A phenylalanine on a strand of 3-hydroxyacyl-ACP dehydratase from Desulfovibrionales lies amid the site addressed here by a 79-residue minibinder. Every structure described is a model, and every effect on binding is computed from those models rather than measured.

The target sequence is: MRLPQPARILLPHQPPMVCIDRLLEAGEDRGLCEVRLVEGHTLLDAKGRLEPCGFVELAAQSVAALKGWERVRRGLPLPLGFLVGVQDFVCSGAARVGDTLRIETVSLGAFEGFGVVRAHITRGETVLAQGRIKLYAPSGAEEE

The starting binder is: MSSMEKFVRRKLEHYGEVVIRVVMRKYGLSEEEAIEALIEYGEKYMVNPTSFAGPKATEEEVEKVIDLIDDFIKEWKKR

The two are predicted to dock like this:
């Protein structure tokens, strides 16, 4: 199985809650996802703008897609995990309908079912949001 | 309704049945109270515990996650 892959096969979410389009790249501790913010995208407001909580959701789903890819390529069920916190998450730019965003995630470490991931969200070369997110997998044996 | 509240409600509609049921049972809250507590958590912390929770999560697995926000829900309930 090769990349890129549609995020919908890597996530336990169902439409309209699949909010990223595809996983482009995956390394041992790094992933890169992409989304085009089309009209009607779930995370856009009535004026076609992405709210700060939307950036956090994009980051969380990007980590989930990377974890899903690691399981799917091994013939395993999609993993269970929860976004349980953010740290130093800064939204320095605006995104709106029509934008294509890239979401890079880098694992910073894991301990007893918890993981900390650094996220960067860009439009082209412009950083729009970045920070750390904390994840929890209740069955820590499935957490790498 | 704020955009965060709309977003959290949408996630709870799609993924929240088990999460809501655990909060109701563990804290003796009504369905509406459990939903409101989870919305307020999401607004305060820009996250909620339902981000990856799908229909296949068991109550035992979800309870471990809810334990992480136990203090928040207990404080919320006191009101």
């Amino acid at each position: 199985m090769r990349l890129p892959q549609p995020a919908r096969i890597l996530l336990p979410h169902q439409p309209p809650m699949v909010c990223i389009d595809r996983l482009l790249e995956a390394g041992e501790d790094r992933g890169l996802c992409e989304v085009r913010l089309v009209e009607g995208h779930t995370l856009l407001d009535a004026k076609g703008r992405l709210e700060p909580c939307g950036f956090v959701e994009l980051a969380a789903q990007s980590v989930a897609a990377l974890k899903g890819w690691e399981r799917v390529r091994r013939g395993l069920p999609l993993p269970l995990g929860f976004l349980v916190g953010v740290q130093d998450f800064v939204c320095s730019g605006a995104a709106r309908v029509g934008d294509t965003l890239r979401i890079e995630t880098v694992s910073l470490g894991a301990f007893e079912g918890f993981g900390v991931v650094r996220a960067h969200i860009t439009r082209g070369e412009t950083v729009l949001a970045q920070g750390r997110i904390k994840l929890y997998a209740p069955s820590g044996a499935e957490e790498e | 309704m704020s955009s965060m509240e709309k977003f959290v409600r949408r996630k709870l509609e799609h993924y929240g049945e088990v999460v809501i049921r655990v909060v109701m049972r563990k804290y003796g809250l009504s369905e509406e109270e459990a939903i409101e507590a989870l919305i307020e958590y999401g607004e305060k912390y820009m996250v909620n515990p339902t981000s990856f929770a799908g229909p296949k999560a068991t109550e035992e697995e979800v309870e471990k996650v809810i334990d992480l926000i136990d203090d928040f829900i207990k404080e919320w309930k006191k009101r």

That phenylalanine, F82, belongs to the target strand running from G81 to V86. The binder meets this strand with V47, in a loop, and S51, F52 and A53, in its own short strand. Its first helix sets F7, R10, H14 and Y15 around target M17 and pairs K11 with target E57, while its third helix reaches target F82, V84 and Y136. Each step makes replacements in the running best, initially this starting binder.

The first step is H14→D/M46→H/S51→G, and predicted affinity falls. The original residues touch target P16 and M17, P52, and L83, respectively, but the variant cannot be placed reliably. More polar groups beside nonpolar surfaces, or a flexible glycine in the strand, could be responsible.

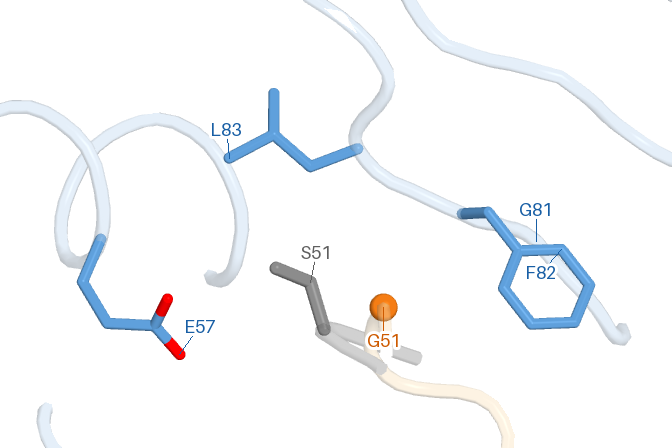
S51→G near target E57, G81, F82 and L83, with the old side chain gray, the new one orange and target residues blue. Dashes in these pictures mark polar contacts in a single prediction; a bond that most other predictions lack is treated as absent in the text.

With N48→L/T50→S, computed binding stays about level. Leucine only grazes target L83, as asparagine does, and the serine just reaches target F82. Binder V65 also loses contact with target Y136. Neither new side chain finds a substantial partner, and the starting design is retained.

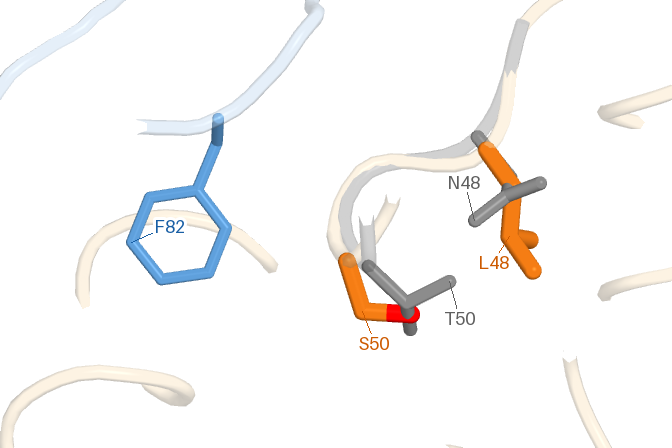
N48→L/T50→S beside target F82.

The combination F7→R/R10→G/K56→W is predicted to weaken binding. It removes a ring resting on target M17, L43 and E57 and an arginine hydrogen-bonded to the backbone of target T42; K56 has no steady partner to lose. No dependable model of the variant complex emerges, so damage to the first helix's contacts is only an inference.

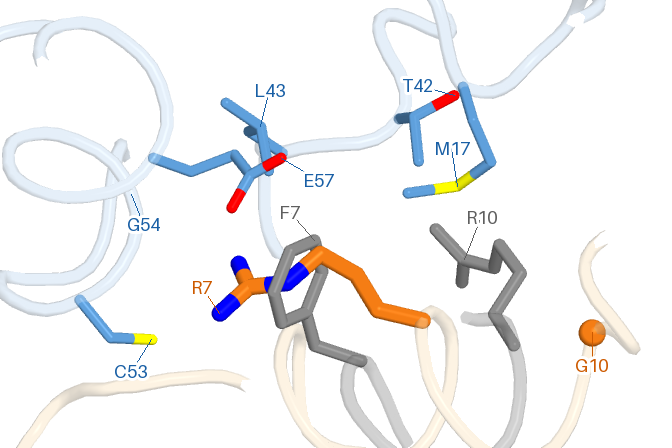
F7→R/R10→G near target M17, T42, L43 and E57.

M4→W/H14→V/P49→Y/L68→M leaves predicted affinity essentially unchanged. Tryptophan keeps the contact with target C53, valine lets go of target P16 and M17, and methionine retains target V84 and F114 but not Y136. A new hydrogen bond from binder N48 to target E57 may offset the losses. None of these replacements is kept.

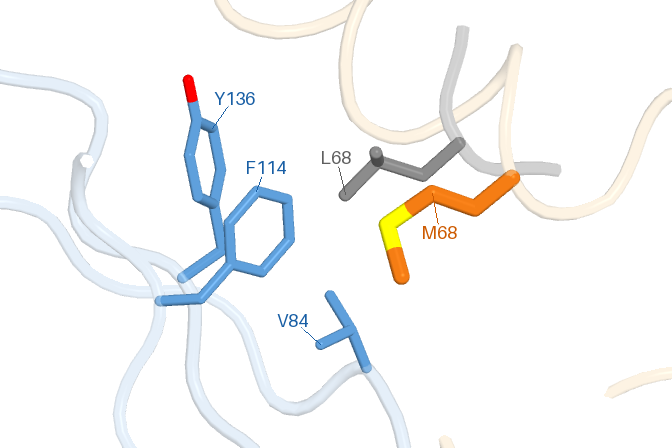
L68→M with target V84, F114 and Y136.

Next comes F7→H/R10→W/M46→F/K64→V, which is expected neither to help nor to hurt. Histidine gives up target M17 and L43, and tryptophan covers target M17 and T42 without arginine's hydrogen bond. Meanwhile F46 reaches target V56 and V86, and V64 meets target Y136. Gains and losses apparently balance, and the start remains the running best.

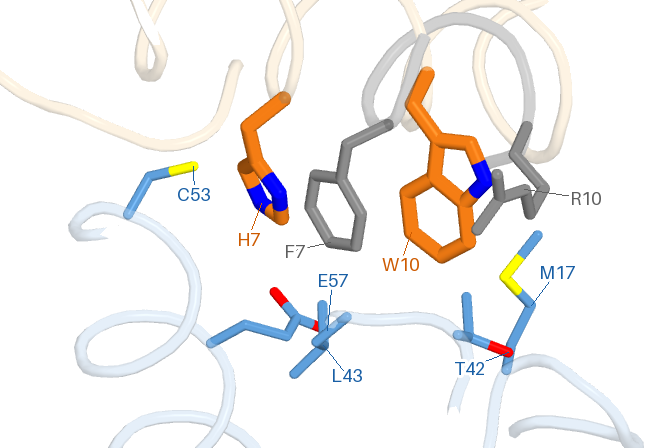
F7→H/R10→W among target M17, T42, L43, C53 and E57.

In the third helix, V65→P/L68→I makes little difference to computed binding. Proline still touches target F82 and Y136, and isoleucine still touches target V84, although contacts with target P138 and F114 disappear. Those outlying contacts seem to contribute little here. The variant is set aside.

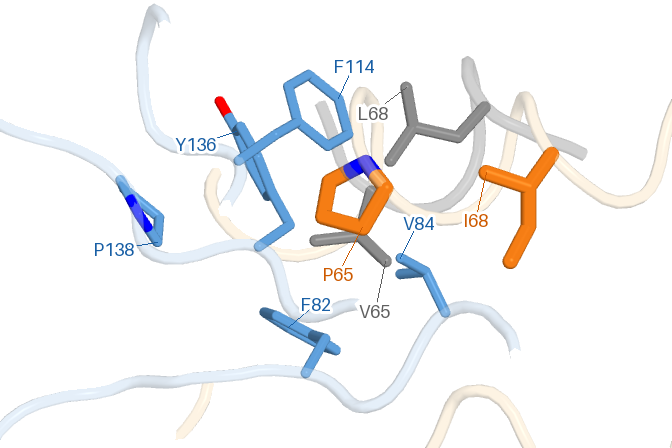
V65→P/L68→I facing target F82, V84, F114, Y136 and P138.

With V47→Y/N48→S/A53→F/K64→I, predicted affinity rises. Tyrosine extends valine's contacts to the whole target stretch from L83 to V86 and hydrogen-bonds to the V84 backbone. F53 takes over target A60, A64 and G81 from binder F52 and forms a backbone hydrogen bond with that glycine. I64 meets target Y136 in place of P138, while S48 stays marginal. Better burial of nonpolar surface is a plausible cause, though no single replacement can be credited. All four enter the running best.

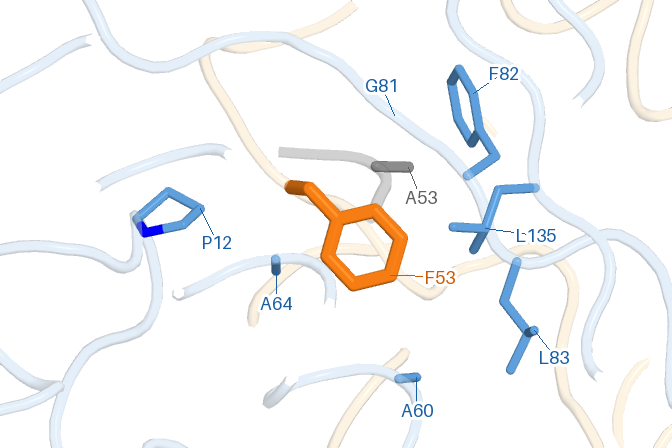
A53→F near target A60, A64, G81, F82 and L135, with the old binder laid onto the new pose.

S3→P/F7→R/Y47→H/P55→L sends computed binding sharply down. The step alters residues touching target E51, L43, the L83 to V86 stretch and L80 all at once. Since the variant has no trustworthy placement, the contacts cannot show which change does the harm.

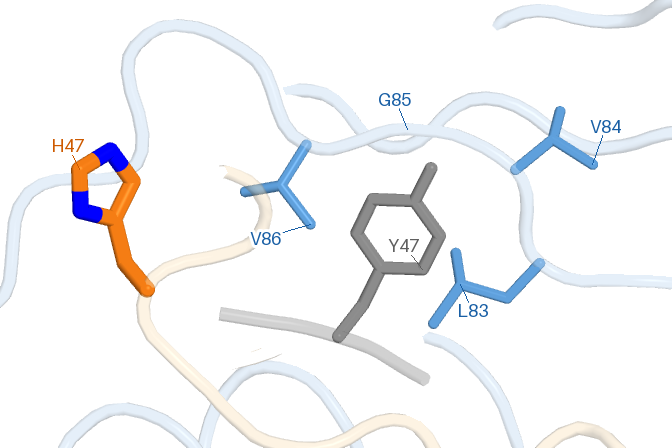
Y47→H along target L83 to V86, with the variant laid onto the earlier design's pose.

The step Y47→L/P49→V/I64→K is expected to hurt. Leucine covers the same target residues as tyrosine but cannot make its hydrogen bond, V49 stays peripheral, and lysine returns from target Y136 to P138. The backbone bond between binder F53 and target G81 also goes, as do contacts from binder A57 and V62 to target F82, suggesting a general loosening along the strand.

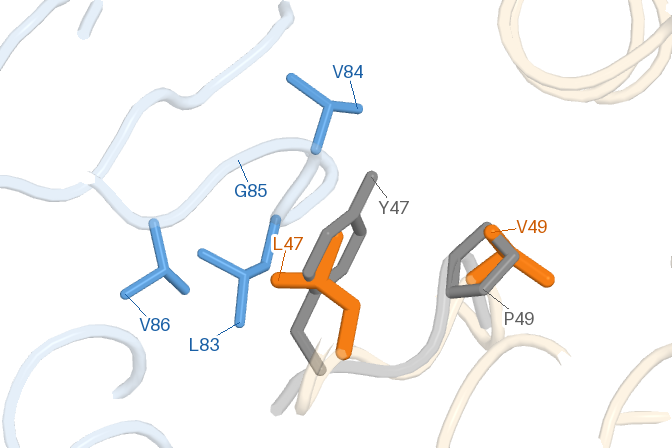
Y47→L/P49→V beside target L83, V84, G85 and V86.

After S3→R/M4→F/F53→M, predicted affinity falls. Arginine gains salt bridges to target D45 and E51, and F4 keeps target C53. Methionine, however, leaves target A60, F82 and L135 for K67, P79 and L80, and the backbone bond to target G81 passes to binder F52. Surface salt bridges often yield little because water competes for the charges, and here they may not compensate for the lost ring at position 53.

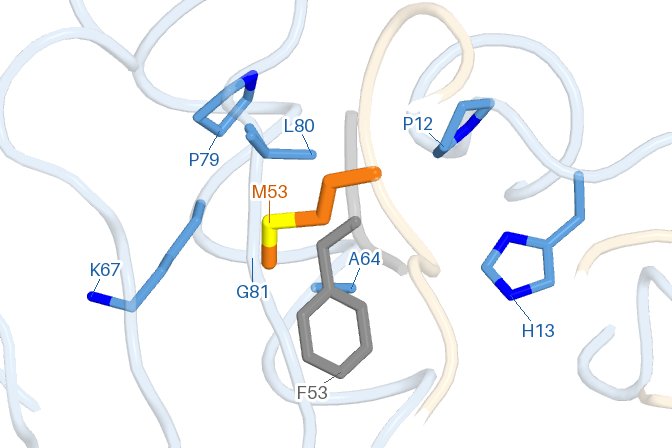
F53→M with target A64, K67, P79, L80 and G81.

M4→P/H14→L is predicted to weaken binding. Leucine preserves histidine's contacts with target P16 and M17, whereas proline scarcely reaches target C53, and binder F53 loses its backbone bond to target G81. The short, rigid proline is the likelier cause, although the pair is not separated.

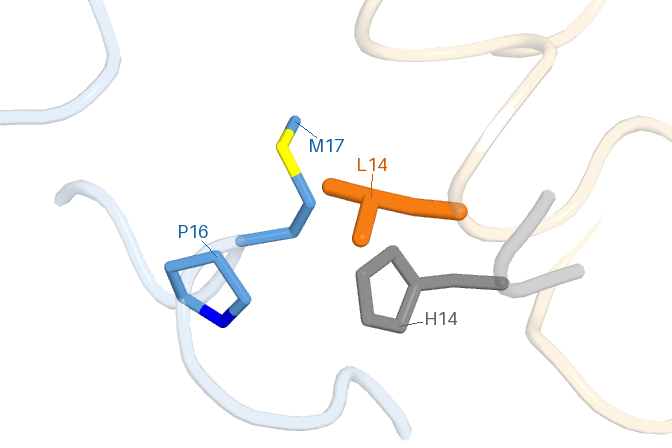
H14→L against target P16 and M17.

For S3→R/R10→H/Y47→I/F53→I, predicted affinity falls steeply, and modelling finds no convincing arrangement. Both aromatic residues lying along the target strand become isoleucine, which is shorter and branched near the backbone. Losing their broad surfaces may matter, but the first helix changes too.

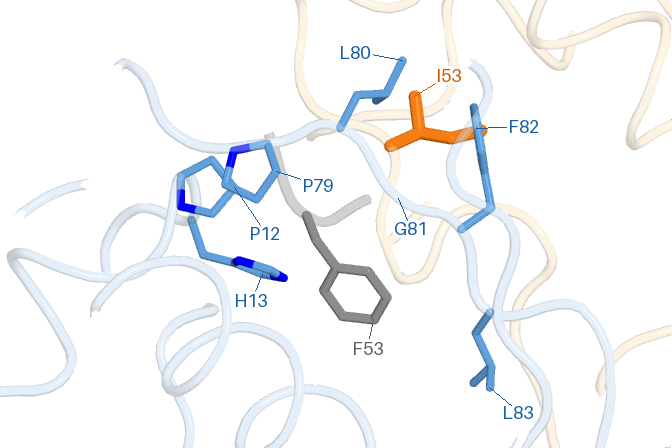
F53→I near target P79 to L83, with the variant laid onto the earlier design's pose.

With Y15→Q/V62→W, computed binding goes up. Glutamine only brushes target H13 and M17 and lacks tyrosine's hydrogen bond to the backbone of target Q14, while tryptophan offers target F82 a larger partner than valine. Binder S51 gains a hydrogen bond to target E57, and F53 trades target G81, F82 and L135 for Q61. These mixed changes do not clearly explain the gain. Both replacements are carried forward.

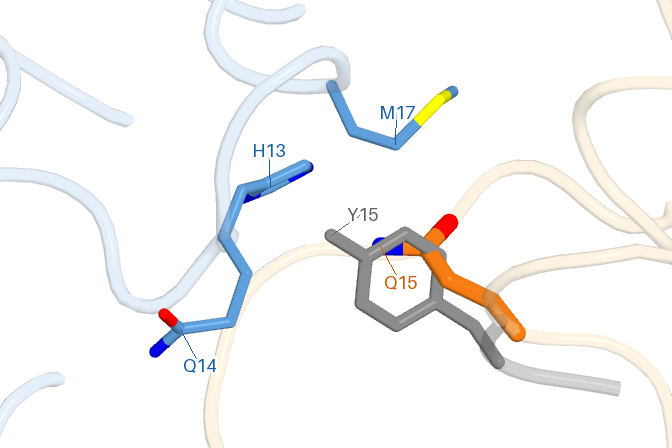
Y15→Q beside target H13, Q14 and M17.

In the binder's strand, T50→S/S51→H/F52→L is predicted to strengthen binding greatly. The backbone hydrogen bond with target L83 moves from position 51 to S50, and H51 turns to target P12, giving up serine's bond to target E57. L52 bonds to the backbone of target G81 and nestles among target A60, A64, F82 and L83, while F53 moves out to target K67, P79 and L80.

The strand appears to adopt a better register, pairing its backbone with the target while giving each hydrophobic side chain its own place. T50→S was part of a neutral step earlier, so any benefit from it may depend on its neighbours. All three join the running best.

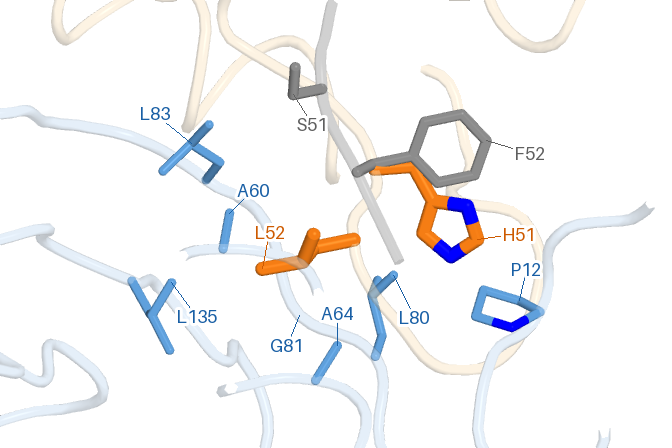
S51→H/F52→L among target P12, A60, A64, G81 and L83.

R10→H/Q15→E/P49→E/L52→M is expected to hurt badly. Q15 and P49 hardly engage the target, but R10 lies against target M17 and T42, and L52 sits between the target's helix and strand. A poorer fit of methionine or the shift toward negative charge could be at fault; without a reliable model of the complex, the cause stays open.

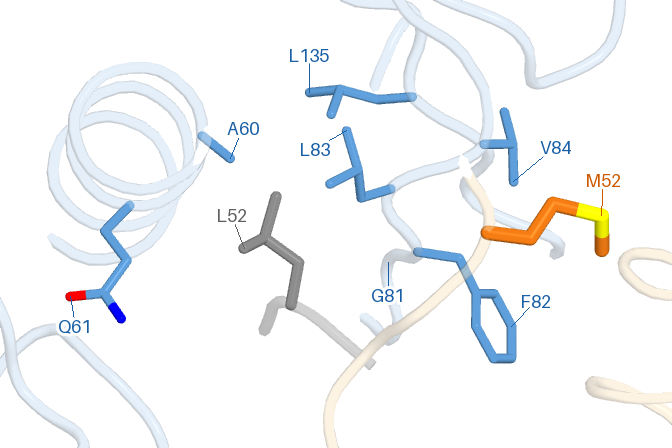
L52→M near target A60, G81, F82 and L83, with the variant laid onto the earlier design's pose.

Under R10→F/Y47→H/F53→Y/A57→E, computed binding holds roughly steady. F10 retains target M17 and T42, and Y53 keeps the backbone bond to target G81, though it loses target P79 and L80. The glutamate touches target L80 but not F82. Histidine spans target L83 to V86 without tyrosine's hydrogen bond, suggesting that a flat ring matters more there than the bond. The running best is unchanged.

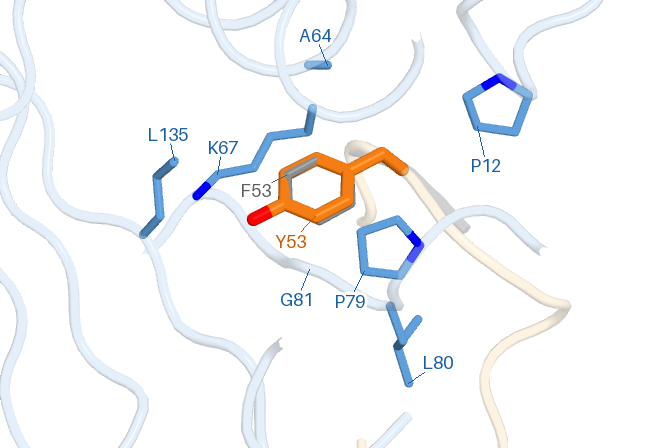
F53→Y with target A64, K67, P79, L80 and G81.

Y47→R/E61→K/L68→I brings a large fall in predicted affinity, with no credible placement of the binder. Flexible positive side chains replace both the ring on the target strand and the glutamate beside target L80 and F82. Because L68→I was tolerated in an earlier combination, those two are the stronger suspects.

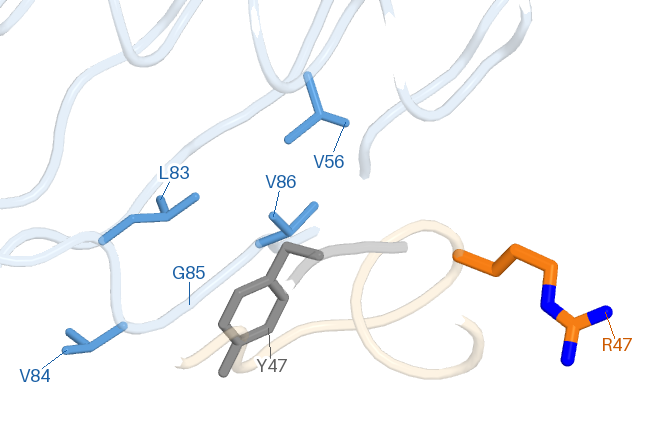
Y47→R near target V56 and L83 to V86, with the variant laid onto the earlier design's pose.

With H14→M/E61→Y, computed binding goes far down. In the running best, H14 touches target M17 and E61 lies across target L80 and F82; the variant's contacts are too uncertain to read. Both steps that replace E61 fare very poorly, which points to that position, although neither isolates it.

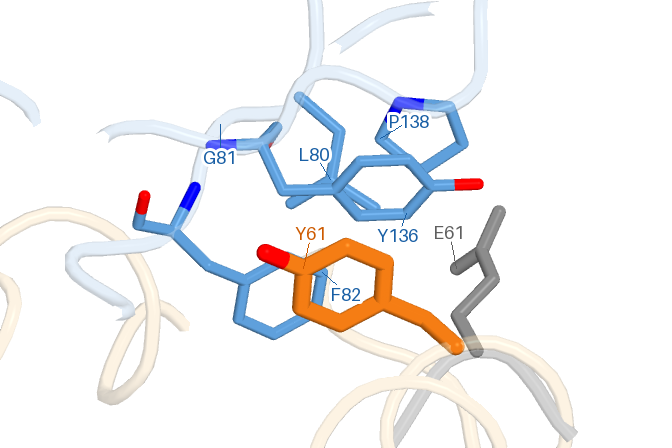
E61→Y near target L80, F82 and Y136, with the variant laid onto the earlier design's pose.

The best design overall carries Y15→Q/V47→Y/N48→S/T50→S/S51→H/F52→L/A53→F/V62→W/K64→I. Its predicted binding is far stronger than that of the start, and its interface is modelled with confidence.

Its sequence is: MSSMEKFVRRKLEHQGEVVIRVVMRKYGLSEEEAIEALIEYGEKYMYSPSHLFGPKATEEEWEIVIDLIDDFIKEWKKR

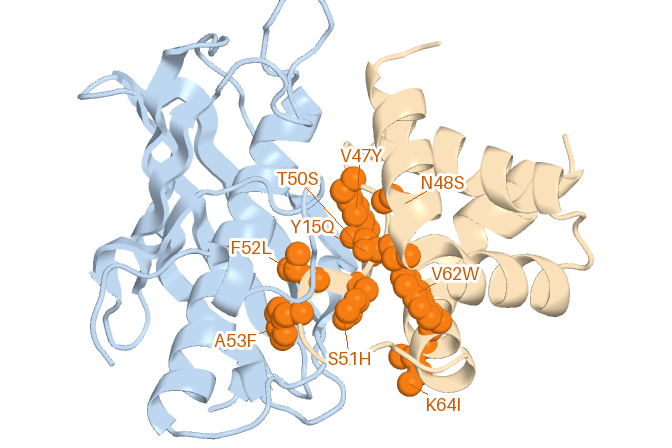
The whole final complex, with the target pale blue, the binder pale orange and side chains that differ from the start as orange spheres.

The predictions favor a binder that follows the target strand from G81 to V86, pairing with its backbone and covering its nonpolar side chains. Binder positions 50 to 53 form the centre: a small serine whose backbone bonds to target L83, a histidine against target P12, a leucine reaching target A60 and A64, and an aromatic ring beside target K67. Position 47 does best with a flat ring, with tyrosine retained and histidine tolerated in one combination. Hydrophobic residues at binder positions 62, 64, 65 and 68 cover target F82, V84, F114 and Y136. In the first helix, F7 rests on target L43 and K11 keeps its salt bridge to target E57, while position 10 accepts arginine or a large aromatic residue.

The predictions argue against arginine at binder position 7 or 47, aliphatic substitutes for the rings at 47 and 53, glycine at 51, proline at 4 and replacement of E61. Each of these was tested alongside other changes, so the warnings are provisional. The most consistent pattern is that predicted affinity rises when backbone pairing and hydrophobic fit along the target strand improve together.